The starting design was a 122-residue nanobody set against a bacterial HicA family protein, the toxin of a toxin-antitoxin system. All structures and binding effects described here were computed, not measured.

Target sequence: MIAGPMLSAKETIKILNRLGFAEIRQKGSHKQFKHADGRQTTVPAHPGRDISPIILRQIAKDIGMTFQDFINKRLKAV

Starting nanobody, numbered sequentially along the chain: QVQLQESGGGLVQAGGSLRLSCAASGTTVSINTMGWYRQAPGKERELVAGITSSGSTNYADSVKGRFTISRDNAKNTVYLQMNSLKPEDTAVYYCAVIIYYGPSRSNYDVYWGQGTQVTVSS

The nanobody's framework residues Tyr37 and Leu47 lay against target Gly20 and the neighboring strands, while Thr33 in CDR1 and Thr52 and Asn58 in CDR2 met the target's Ala36–Asp37 loop. CDR3 reached across target Leu19, His35, Asp37, Arg39, Met65 and Lys73, with its Asp109 forming a salt bridge to that lysine.

## Variant 1: positions 58 and 99

Mutating asparagine 58 to threonine and isoleucine 99 to glutamine left predicted binding about the same. Asn58 had packed on target Lys34 and hydrogen-bonded to the Ala36 backbone; threonine, also small and polar, swapped those roles. Position 99 had no steady contact either way. The starting sequence remained the working design.

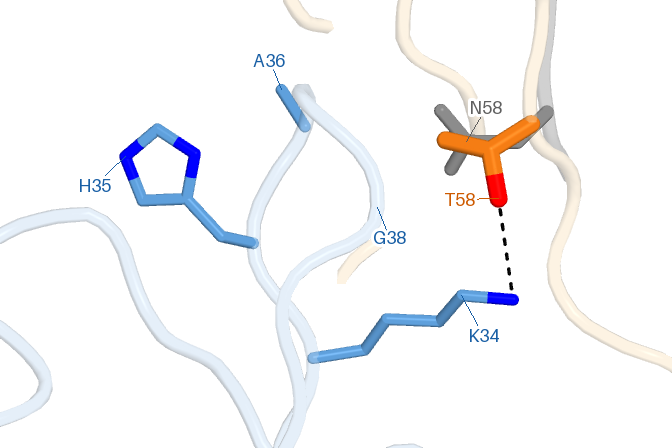
Asparagine 58 to threonine near target Lys34 and Ala36, with the old side chain gray, the new one orange and target residues blue. In every panel, a dashed line is a polar contact in that particular model; a bond that most other predictions lack is treated as absent in the text.

## Variant 2: positions 33 and 108

Threonine 33 to valine with tyrosine 108 to lysine gave a large predicted loss. The complex could not be modelled reliably. Thr33 had rested on target Ala36 and Asp37, and Tyr108 on Leu19. A lysine near target Arg39 may have been repelled, though either mutation could have been responsible.

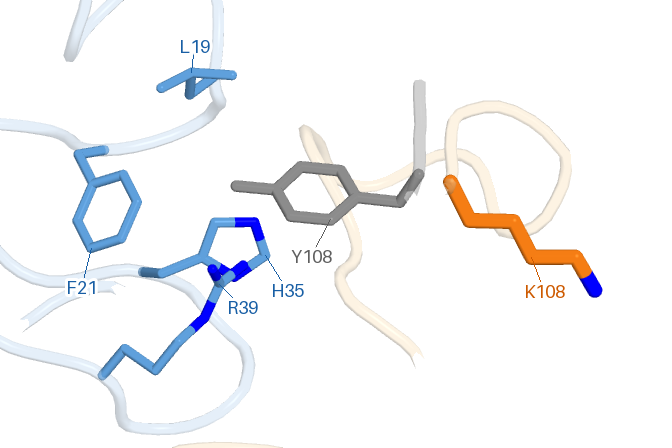
Tyrosine 108 to lysine near target Leu19 and Arg39.

## Variant 3: positions 33 and 50

Threonine 33 to glycine and glycine 50 to isoleucine were predicted to impair binding severely. No dependable pose emerged. The pair removed a side chain that packed on the target's Ala36–Asp37 loop and added bulk in CDR2 beside Ala36, where room may have been scarce.

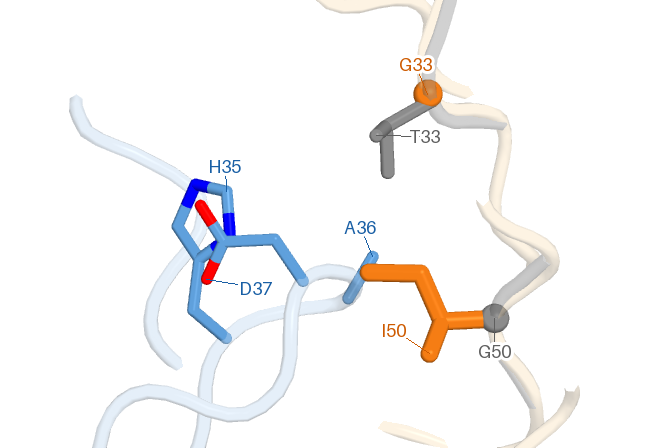
Threonine 33 to glycine and glycine 50 to isoleucine, laid onto the earlier pose by target Ala36 and Asp37.

## Variant 4: positions 100 and 108

Tyrosine 100 to histidine and tyrosine 108 to alanine produced a predicted gain, becoming the working design. His100 lost the hydrogen bond to target Asp37, and Ala108 gave up target Leu19. However, the backbone at 108, Tyr101 and Asn107 now hydrogen-bonded to the target's helical Lys73, and binder Arg105 no longer sat near the like charge of target Arg39. Removing the bulky ring at 108 plausibly let CDR3 resettle.

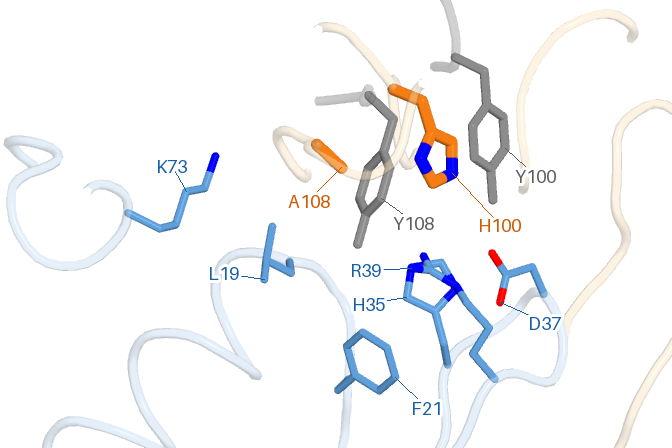
Tyrosine 100 to histidine and tyrosine 108 to alanine among target Leu19, Asp37, Arg39 and Lys73.

## Variant 5: positions 103 and 108

Proline 103 to serine plus alanine 108 to asparagine caused a steep predicted loss. Pro103 had only grazed target Asp69, and serine made no lasting contact. Asn108 merely brushed target Leu19, while its backbone and Tyr101 let go of Lys73, suggesting that CDR3 had shifted.

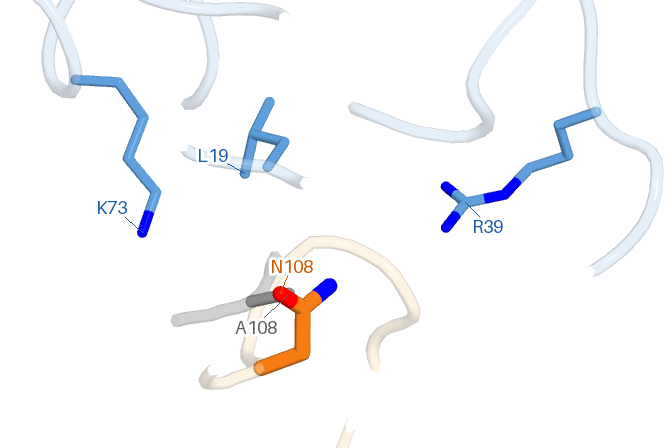
Alanine 108 to asparagine near target Leu19, Arg39 and Lys73.

## Variant 6: positions 50 and 101

With glycine 50 to alanine and tyrosine 101 to isoleucine, the predicted loss was large. The binder's placement became uncertain. Isoleucine could not replace Tyr101's hydrogen bond to target Lys73, and even a methyl at 50 may have crowded target Ala36.

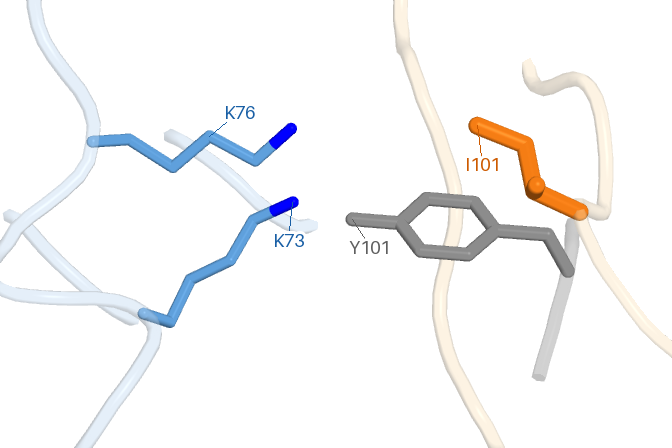
Tyrosine 101 to isoleucine, laid onto the earlier pose by target Lys73 and Lys76.

## Variant 7: positions 50 and 59

Glycine 50 to tyrosine and tyrosine 59 to alanine were predicted to impair binding. The nanobody took a different pose, with Tyr50 against target Asn17, Ala22 and Glu23, and position 59 lost its faint contact with target Lys34. The new ring probably did not fit the original arrangement.

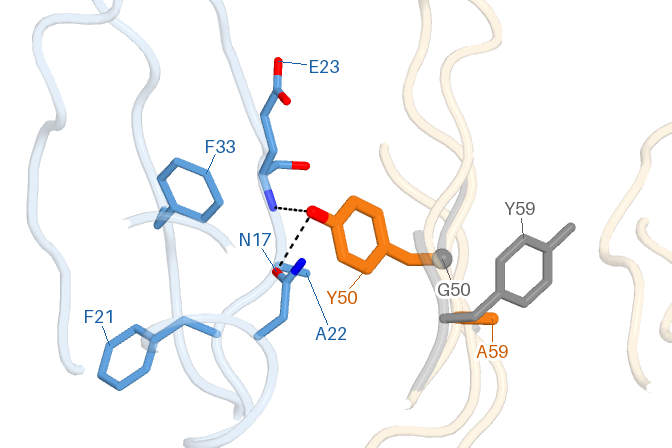
Glycine 50 to tyrosine and tyrosine 59 to alanine, with the old binder laid onto the new pose near target Asn17, Ala22 and Glu23.

## Variant 8: positions 50 and 51

A heavy predicted loss followed glycine 50 to valine and isoleucine 51 to phenylalanine. No convincing complex was found. Both original residues had lightly touched target Ala36, so enlarging them may have pushed that loop away.

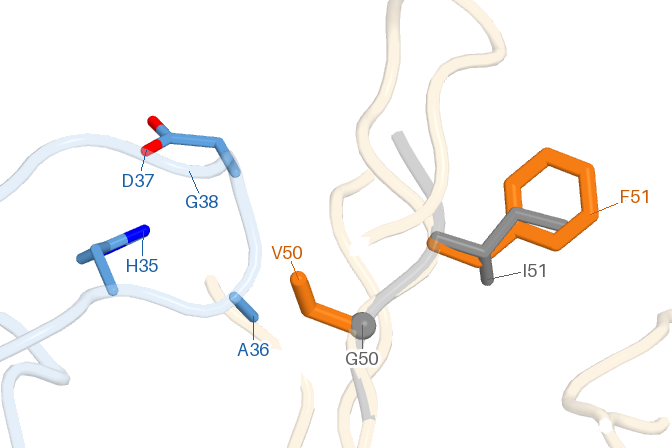
Glycine 50 to valine and isoleucine 51 to phenylalanine, laid onto the earlier pose by target His35, Ala36 and Asp37.

## Variant 9: positions 106 and 109

Serine 106 to methionine with aspartate 109 to glutamine brought a predicted loss. Ser106 had hydrogen-bonded to the target's Gly64 backbone and packed on Met65; methionine instead met Asp69 and, through its backbone, Lys73. Neutral Gln109 could not keep the salt bridges to target Lys73 and Lys76, and Tyr101 and Asn107 also released Lys73.

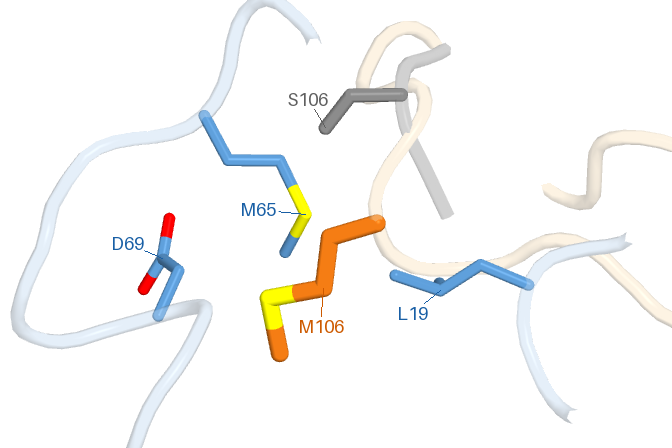
Serine 106 to methionine, with the old binder laid onto the new pose near target Met65 and Asp69.

## Variant 10: positions 35 and 106

Glycine 35 to lysine and serine 106 to proline were predicted to impair binding greatly. The pose could not be determined with confidence. Lysine put a long, charged chain where glycine had skimmed target Ala36, and proline left position 106 with no hydrogen-bond donor for target Gly64.

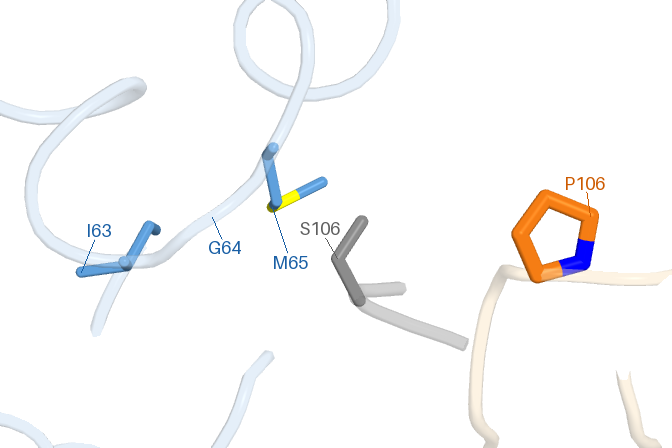
Serine 106 to proline, laid onto the earlier pose by target Gly64 and Met65.

## Variant 11: positions 59 and 98

Tyrosine 59 to glutamate and isoleucine 98 to asparagine resulted in a large predicted loss. Glu59 formed no salt bridge with nearby target Lys34. Asn98 kept the packing on target His35 and added a hydrogen bond, but Tyr101 lost target Lys73 and Ser106 slipped off Met65. The site at 98 may have suited a hydrophobic residue better.

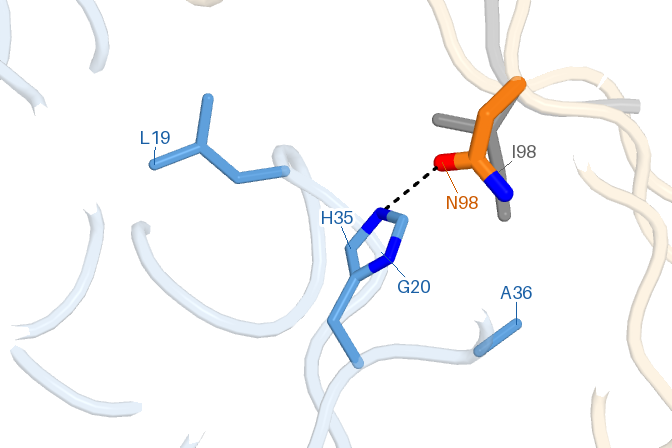
Isoleucine 98 to asparagine near target Leu19 and His35.

## Variant 12: positions 100 and 103

Histidine 100 to tyrosine and proline 103 to serine were predicted to improve binding, and both entered the working design. The longer tyrosine again hydrogen-bonded to target Asp37, and packed on it, where histidine had hardly reached. Ser103 had no steady contact, so the restored tyrosine was the more evident explanation, though it was not tested alone.

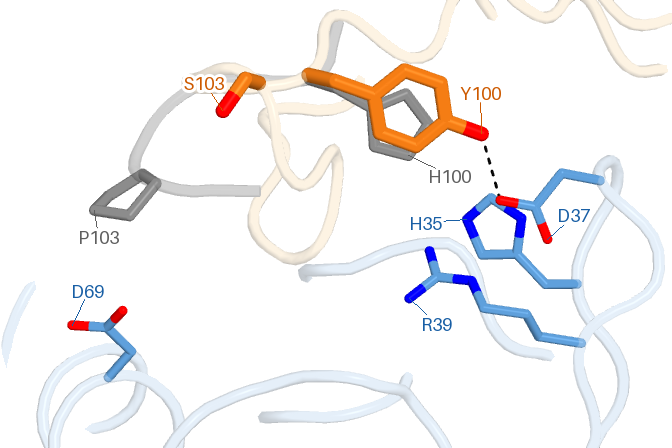
Histidine 100 to tyrosine and proline 103 to serine, with target His35, Asp37, Arg39 and Asp69.

## Variant 13: positions 59 and 107

For tyrosine 59 to aspartate with asparagine 107 to serine, the predicted loss was severe. Asp59 only grazed target Lys34. The shorter Ser107 reached neither target Met65 nor Lys73, and binder residues 106, 108 and 109 lost their polar links to Gly64 or Lys73. Asn107 may have braced this whole stretch.

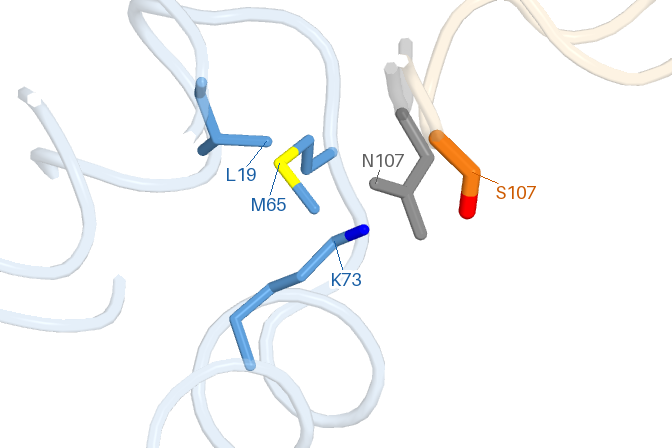
Asparagine 107 to serine near target Met65 and Lys73.

## Variant 14: positions 58 and 106

Asparagine 58 to tryptophan and serine 106 to aspartate were predicted to impair binding sharply. No trustworthy pose remained. Tryptophan may have been too large beside target Lys34 and Ala36, while aspartate replaced the hydroxyl by target Gly64 with a negative charge near Asp69.

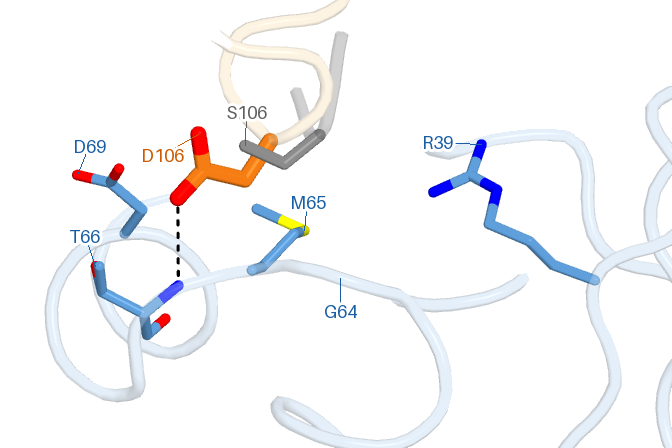
Serine 106 to aspartate near target Gly64, Met65 and Asp69.

## Variant 15: positions 28 and 103

Threonine 28 to leucine and serine 103 to proline led to a predicted loss. Neither position held the target before or after, so direct contacts did not explain it. Framework Tyr37 gained contacts, but Ser106 lost its bond to target Gly64, and Asn107 and Asp109 theirs to Lys73, perhaps because proline constrained CDR3.

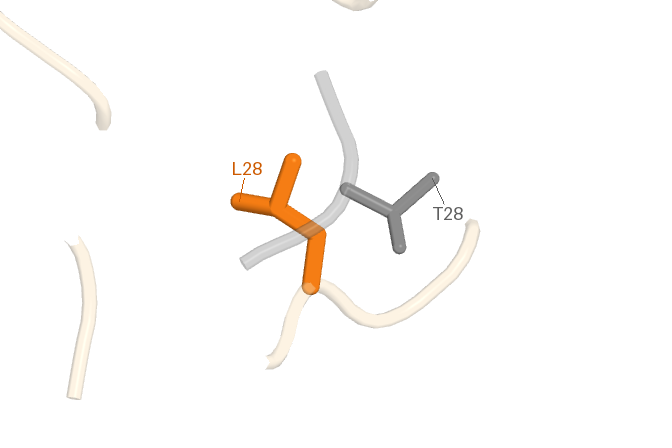
Threonine 28 to leucine, with no target residue close enough to be drawn.

## Variant 16: positions 58 and 108

Asparagine 58 to threonine with alanine 108 to asparagine gave a predicted gain and was carried forward. Thr58 kept the packing on target Lys34 but dropped the bond to Ala36. Asn108 retained the backbone bond to target Lys73 and added hydrogen bonds to Arg39 and the Leu19 backbone. The same asparagine had belonged to a steep predicted loss in variant 5, with His100 and Asn58 present, so its value apparently depended on context.

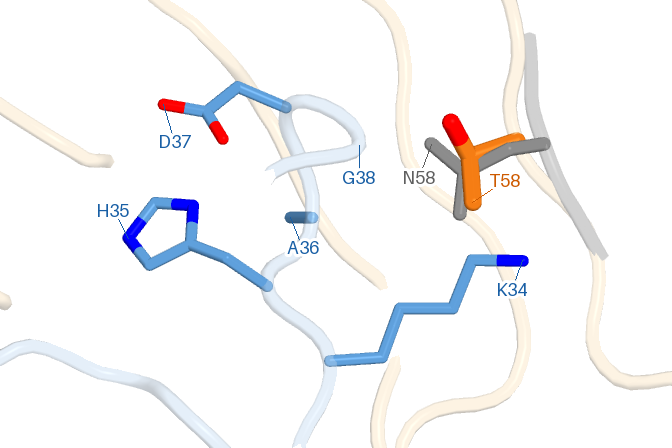
Asparagine 58 to threonine near target Lys34 and Ala36.

## The final design and what the target favored

Variant 16 was the best design overall, with a confidently modelled interface and a large predicted gain over the start. Its net mutations were asparagine 58 to threonine, proline 103 to serine and tyrosine 108 to asparagine.

Final sequence: QVQLQESGGGLVQAGGSLRLSCAASGTTVSINTMGWYRQAPGKERELVAGITSSGSTTYADSVKGRFTISRDNAKNTVYLQMNSLKPEDTAVYYCAVIIYYGSSRSNNDVYWGQGTQVTVSS

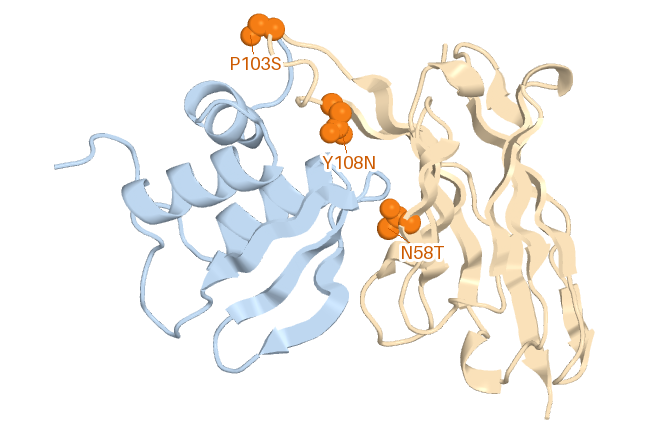
The final complex, with the target pale blue, the binder pale orange and side chains that differ from the start as orange spheres.

The predictions favored a polar CDR3 gathered around target Lys73: tyrosine at 101, asparagine at 107, the backbone at 108 and a negative charge at 109. They also favored tyrosine at 100 for target Asp37, a small hydrogen-bond donor at 106 for Gly64 and, in the final context, asparagine at 108 for Leu19 and Arg39. Binder Ile98 and Val110 supplied hydrophobic packing on target His35 and Leu19. Thr33, Tyr37, Leu47, Thr52 and a compact polar residue at 58 held the target's Gly20 and Lys34–Asp37 regions.

Because mutations came in pairs, individual blame remained uncertain. Still, every variant that replaced binder Thr33, Gly35, Gly50, Tyr59 or Ser106 was a predicted loss. The predictions argued most consistently against added bulk facing target Ala36 and against changes that loosened CDR3's hold on target Lys73.